# Varying a helical minibinder against a GatB/YqeY domain

A methionine lies on one helix of our target, a bacterial GatB/YqeY domain-containing protein. With a neighboring tyrosine and alanine, it forms a small nonpolar patch amid many charged side chains.

Target sequence: MTIFENVNNALSESLKSKQSDRVLTLRAIVSAKKDKEIEKRTQDKKEVTDEDMISILNKMLKQRKESIEMYQKASRQDLVDKENAEIKIIEEFLPQQLSQEEVEKICNEAISNVGASSLKDMGKVMAVLKEKYLGKMDFSLAGKILKDKLKG

Starting minibinder, 91 residues: MSGDTDDERRERRQRIRQRLADLREAERNLEAKIAATIAEIRRVLNGEDDDLDEEEREDKLASLLFDLPEFLEARAVVRREMRQLRRQLAQ

The predicted pose of the binder on its target:
């Protein structure tokens, strides 16, 4: 099933179960997809793809995380909680990826387990990561983190 | 044309209005924090009594001078977003 099909299914289920706050967030996702459809038609392009949906959802997450920083400084914890609830809903539709903090922790563990001490060991560490985390980890990010840690 | 139905357009505009209301409340809180921080900086610089020694006064002033730009930047971000949303309502 495509990401947008999953969003539509969740919207239908949320309407049946009368989860009105969830419905509002799901409708915002649908609205953003429609805006993208219009943009693609003006560029003579075709359908909104899963890649497009991932981009849309990540943009929505970034905006809400920025709002949280604002609302925290304004001492509006109620609005922070509202934004966090929306983030949680949006994240349901993204592929599960390791966070930057999780990647850093895993890189540290891999360095220790391999006994890596310098950049010459970077290939060994990367090979271990690729074997264990293929499809779950951004290896460009991991490479940057390993480079910084093995050289400083 | 946006491609939205009349109902979808009304819902989108209502979401924008709710977002603007939330941002205005955040702006008011930030304005109060800015005013309070400026007033406290003024009291410290004028030497008004709060029974602090010189090191304590310097530490307090440093904290206030750190906080003020943070609140000003947050207010600027809030105002920028409100302007963007008001433009969306005006179309």
């Amino acid at each position: 099933m495509t990401i947008f099909e999953n969003v539509n299914n969740a919207l239908s289920e949320s309407l049946k179960s009368k989860q009105s706050d969830r419905v509002l967030t799901l409708r915002a996702i649908v609205s953003a997809k429609k805006d993208k459809e219009i943009e693609k038609r003006t560029q003579d392009k075709k359908e909104v793809t899963d890649e497009d949906m991932i981009s849309i959802l990540n943009k929505m997450l970034k905006q809400r995380k920025e709002s949280i920083e604002m609302y925290q400084k304004a001492s509006r914890q109620d609005l922070v909680d509202k934004e966090n609830a929306e983030i949680k809903i949006i994240e349901e539709f993204l592929p599960q990826q390791l966070s930057q903090e999780e990647v850093e922790k895993i890189c540290n563990e891999a360095i220790s387990n391999v006994g890596a001490s310098s950049l010459k060991d970077m290939g060994k560490v990367m090979a271990v990561l690729k074997e264990k985390y293929l499809g779950k980890m951004d290896f460009s990010l991991a490479g940057k983190i390993l480079k910084d840690k093995l050289k400083g | 044309m946006s491609g939205d139905t009349d109902d979808e357009r009304r819902e989108r505009r209502q979401r924008i209005r709710q977002r603007l209301a939330d941002l205005r409340e955040a702006e008011r809180n930030l304005e109060a924090k800015i005013a309070a921080t400026i007033a406290e900086i003024r009291r410290v610089l004028n030497g008004e009594d709060d029974d602090l020694d010189e090191e304590e006064r310097e530490d307090k002033l440093a904290s206030l001078l750190f906080d003020l730009p943070e609140f000003l930047e947050a207010r600027a971000v809030v105002r920028r977003e409100m302007r963007q949303l008001r433009r969306q309502l005006a179309q």

At the start, the binder's first helix sets L23, A26 and L30 against this patch, the target's M70, Y71 and A74. Earlier in that helix, charged residues form salt bridges with the target. The second helix meets target M70 and K73.

Every structure and binding effect described here is predicted by computation, not measured. Each round alters the working design, meaning the best variant so far.

## Round 1: M1S

The modeled complex suggests that M1S leaves binding about the same. This terminal loop residue grazes target I38 as methionine and target D35 as serine, so there seems little to gain or lose. The start remains the working design.

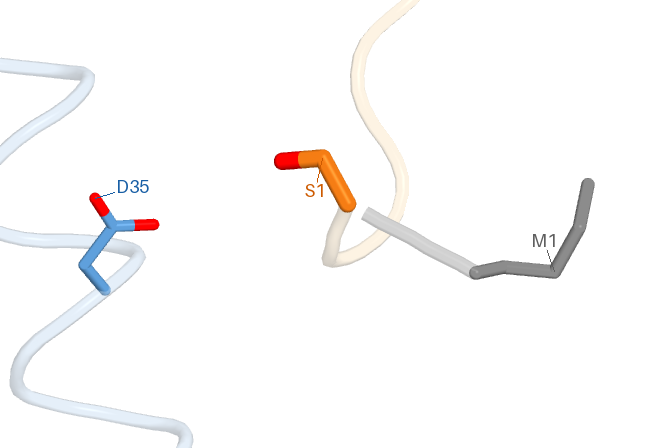
M1S near target D35, with the old binder laid onto the new pose; close-ups show the old side chain gray, the new one orange and target residues blue. Dashes in these pictures mark polar contacts in a single prediction; only those that persist from model to model count as bonds in the text.

## Round 2: R12L/R15G

Relative to the working design, R12L/R15G is predicted to disfavor complex formation. Binder L12 rests against target S31 but cannot keep arginine's salt bridge to target D35. Binder G15 gives up target A28 and only brushes L24. Either loss could matter, and neither change is kept.

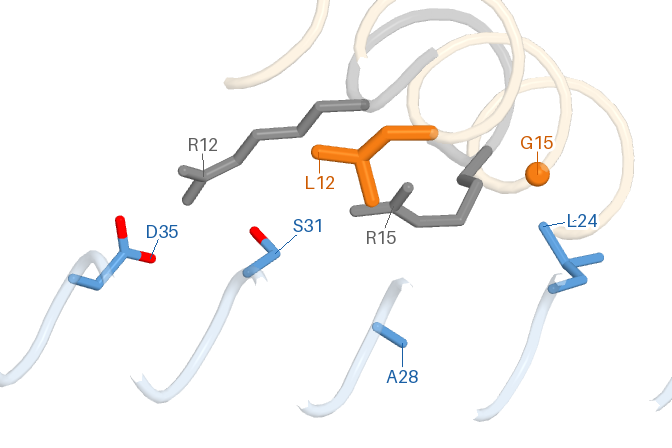
R12L/R15G with target L24, A28, S31 and D35.

## Round 3: S2T/R15L

With S2T/R15L, the binder is expected to bind less avidly. Neither new residue holds a stable contact, so position 15 no longer covers target A28. Binder R12, although unchanged, also loses its bridge to target D35. Replacing R15 is the likelier cause, but the changes are not separated, and both are dropped.

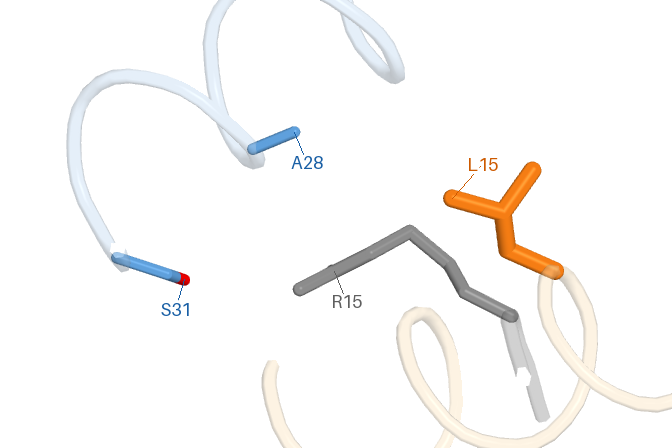
R15L with target A28 and S31.

## Round 4: L30M

The modeled interaction of the L30M variant loses much of its strength. Binder L30 lies against target K73 and A74, whereas the variant cannot be placed reliably on the target. Perhaps branched leucine fits here better than longer, more flexible methionine. L30 stays.

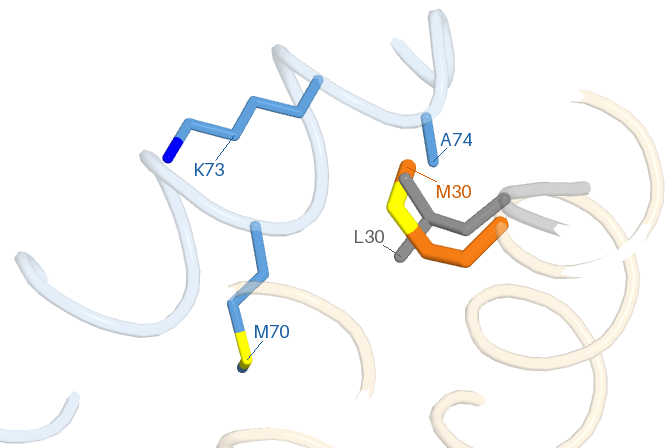
L30M with target M70, K73 and A74.

## Round 5: F66W/E81R

With F66W/E81R, the predicted interaction is greatly reinforced. Binder position 66 has no lasting target contact before or after, while position 81 shifts its light touch from target S67 and M70 to Q63.

Elsewhere, binder R15 gains target L24, and binder L23 leaves target M70. Binder R19 trades a hydrogen bond to target S67 for a salt bridge to E86, despite nearing the target's positive R64. This round cannot divide the credit, and both changes enter the working design.

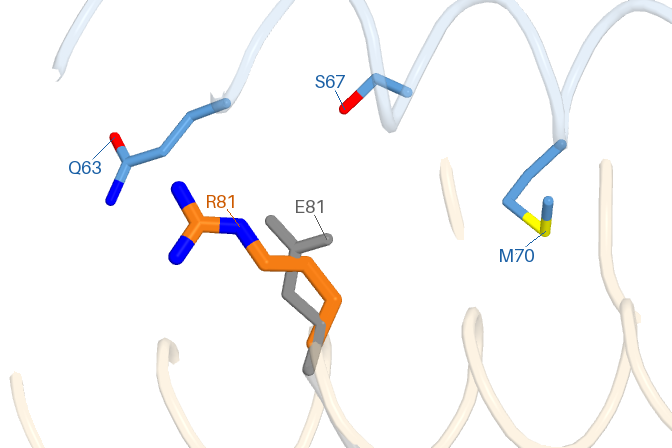
E81R with target Q63, S67 and M70.

## Round 6: R81N

The modeled complex suggests that R81N loosens binding relative to the new working design. Asparagine skims target M70 instead of Q63, and binder R15 loses target L24. Arginine's reach or positive charge may help, though such faint contacts do not show how. R81 stays.

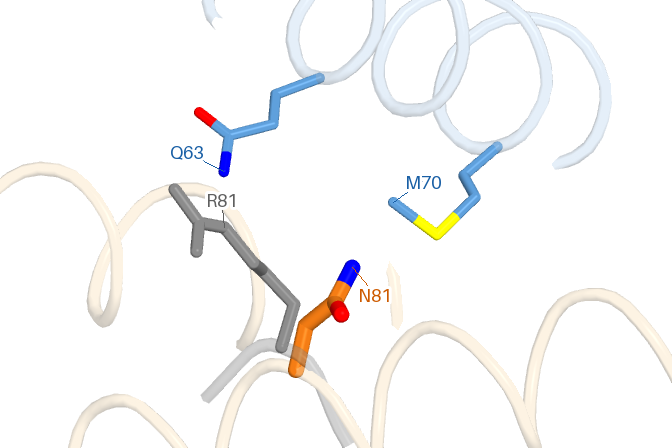
R81N with target Q63 and M70.

## Round 7: E70Y

In the prediction, E70Y seems to disfavor complex formation strongly. Binder E70 forms a salt bridge with target K73, which neutral tyrosine cannot replace. Losing this tie for the second helix is a plausible cause, but the variant yields no trustworthy arrangement to inspect. E70 is retained.

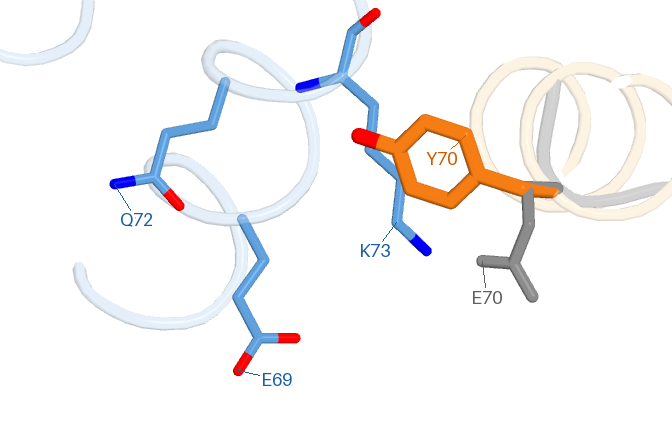
E70Y laid onto the earlier design's pose, with target E69, Q72 and K73.

## Round 8: S2F

With S2F, the binder is expected to bind much as before, and the change is not kept. Serine grazes target I38, while phenylalanine finds no regular partner. Notice that binder R15 again loses target L24, this time without apparent cost, so that contact alone is a poor explanation for round 6.

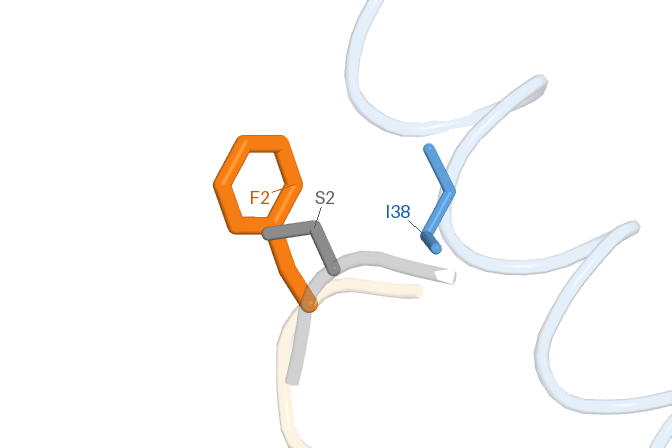
S2F with target I38.

## Round 9: R19W

The computed interaction of the R19W variant is far weaker than the working design's. Tryptophan leans on target K82 and E86 but forfeits arginine's salt bridges to target E83 and E86. The binder shifts, and its E8 and E11 lose their bridges to target K34 and R27. New contacts, including a bridge from binder D4 to target R27, apparently cannot compensate. R19 stays, and probably helps align the helix.

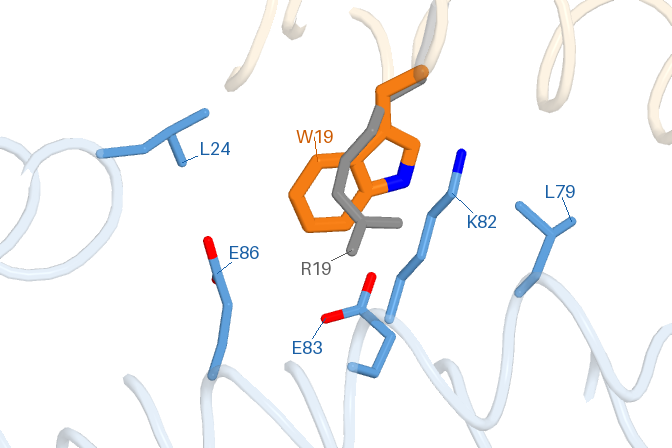
R19W with target L24, L79, K82, E83 and E86, the old binder laid onto the new pose.

## Round 10: R15W/V78W

With R15W/V78W, the predicted interaction is severely undermined. In the working design, R15 lies across target L24 and A28, and V78 meets target M70. Bulky tryptophan might crowd either place, but the variant's placement is too uncertain to tell. Both changes are discarded.

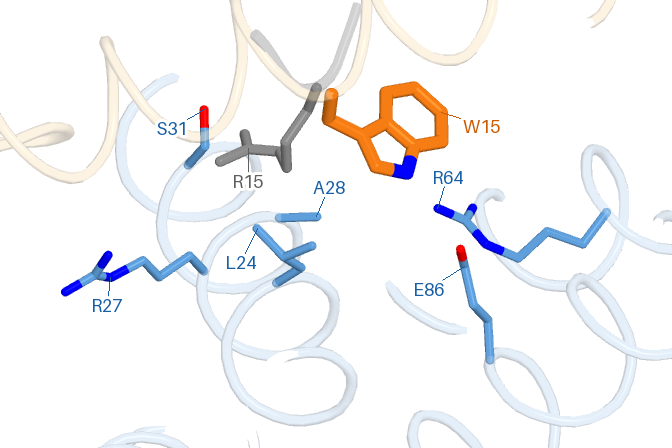
R15W laid onto the earlier design's pose, with target L24, R27, A28, S31, R64 and E86.

## Round 11: K33E

The modeled complex suggests that K33E loosens binding. Binder K33 rests against target A74 and S75 and hydrogen-bonds to the serine. Glutamate, shorter and lacking lysine's donor group, scarcely reaches S75, which plausibly accounts for the decline. K33 remains.

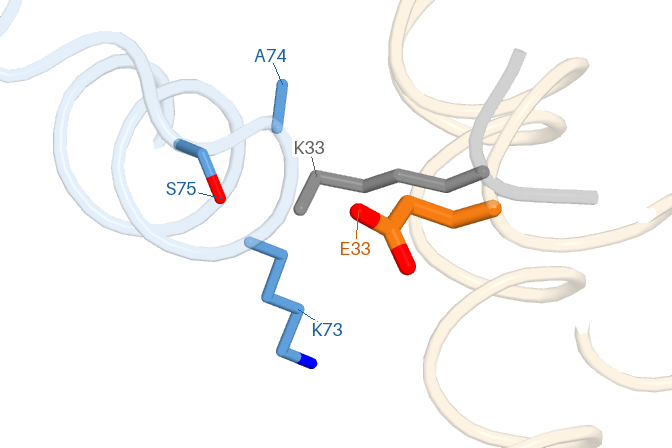
K33E with target K73, A74 and S75.

## Round 12: R81G

Relative to the working design, R81G is predicted to disfavor complex formation sharply. The light contact with target Q63 disappears, as does that between binder R15 and target L24. These seem too small to explain the drop. Glycine's flexibility may also destabilize the second helix, which would fit its faring worse than asparagine. R81 stays.

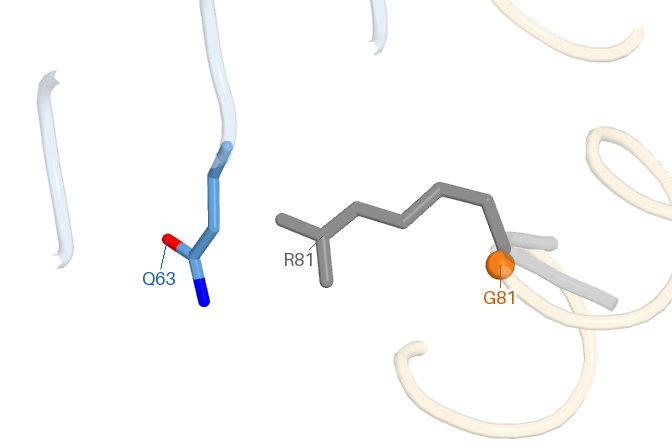
R81G with target Q63.

## Round 13: N29W

With N29W, the binder is expected to bind far less avidly. Binder N29 nestles against target A74 and R76 and hydrogen-bonds to the backbone of that alanine. The variant has no dependable modeled position, but a large ring probably cannot reproduce the small amide's geometry. N29 is retained.

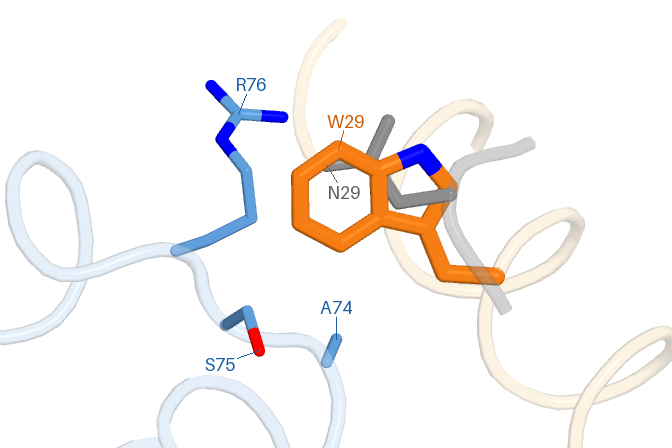
N29W with target A74, S75 and R76.

## Round 14: D4M

The predicted interaction of the D4M variant gains strength over the working design. Aspartate in this binder loop only brushes target K34, despite their opposite charges, whereas methionine settles against target S31. A longer, nonpolar side chain seems better able to cover this surface. D4M is carried forward.

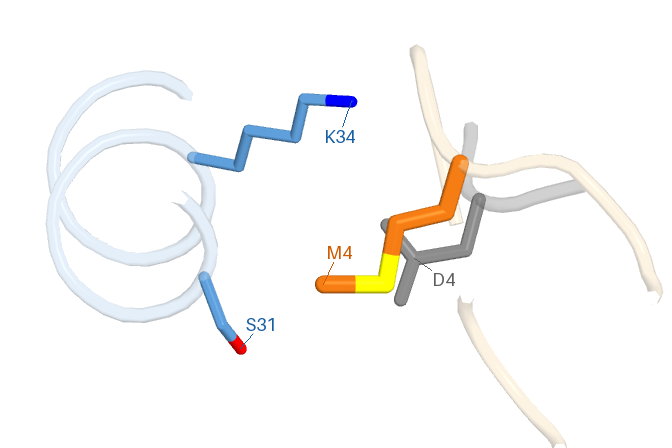
D4M with target S31 and K34.

## Round 15: V78A

Due to V78A, the computed interaction is reinforced. Alanine keeps valine's contact with target M70, and binder L30 and A74 now reach that methionine too. Binder E70 also adds close contact with target K73. A smaller side chain may let the helices sit closer, consistent with the result for the pair containing V78W. V78A is kept.

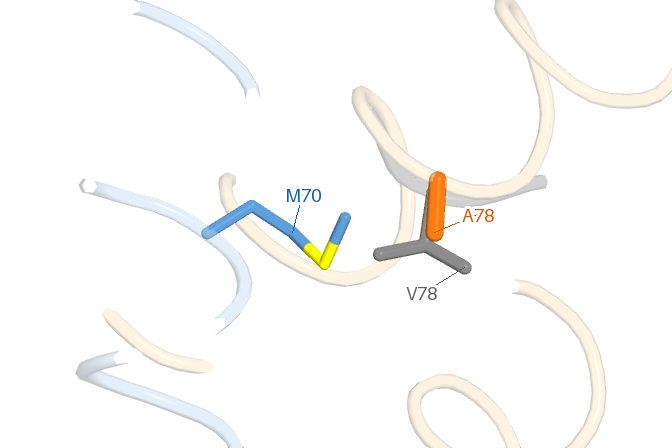
V78A with target M70.

## The resulting design

The best design carries D4M/F66W/V78A/E81R. It is predicted to bind far better than the start, with a confidently modeled interface.

Final sequence: MSGMTDDERRERRQRIRQRLADLREAERNLEAKIAATIAEIRRVLNGEDDDLDEEEREDKLASLLWDLPEFLEARAVARRRMRQLRRQLAQ

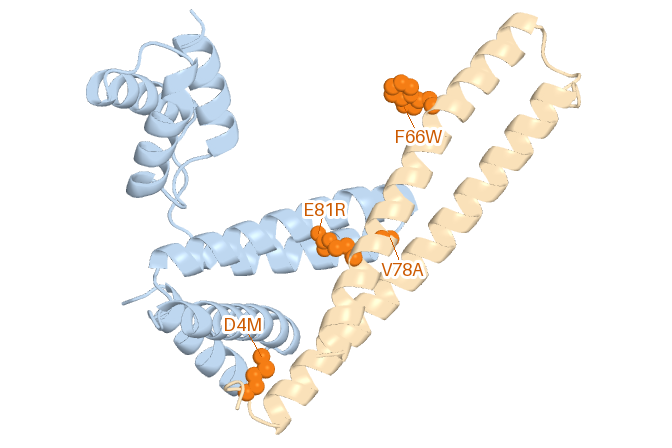
The whole final complex, with the target pale blue, the binder pale orange and side chains that differ from the start as orange spheres.

## What this target wants from a binder

Around target M70, Y71 and A74, the predictions favor a close fit by modest nonpolar side chains, notably leucine at binder position 30 and alanine at 78. Binder L23, A26, A74 and V77 also touch this patch, but are untested. At its edge, the preference is for hydrogen bonds: binder N29 to the backbone of target A74, and binder K33 to target S75.

Beyond the patch, they favor complementary charges, especially binder R19 facing target E83 and E86, and binder E70 facing target K73. Binder R12, bridging to target D35, and R15, lying over target L24, R27 and A28, also look worth keeping, though that evidence comes from paired changes. Arginine is preferred at binder position 81, near target Q63, and methionine at 4, against target S31 and K34. The separate value of binder W66 is unknown, and single changes at the first two positions make little difference.

The predictions argue against replacing the binder's salt-bridging or hydrogen-bonding residues with aromatic rings, swapping its L30 for methionine, reversing the charge at 33, or shortening 81, above all to glycine.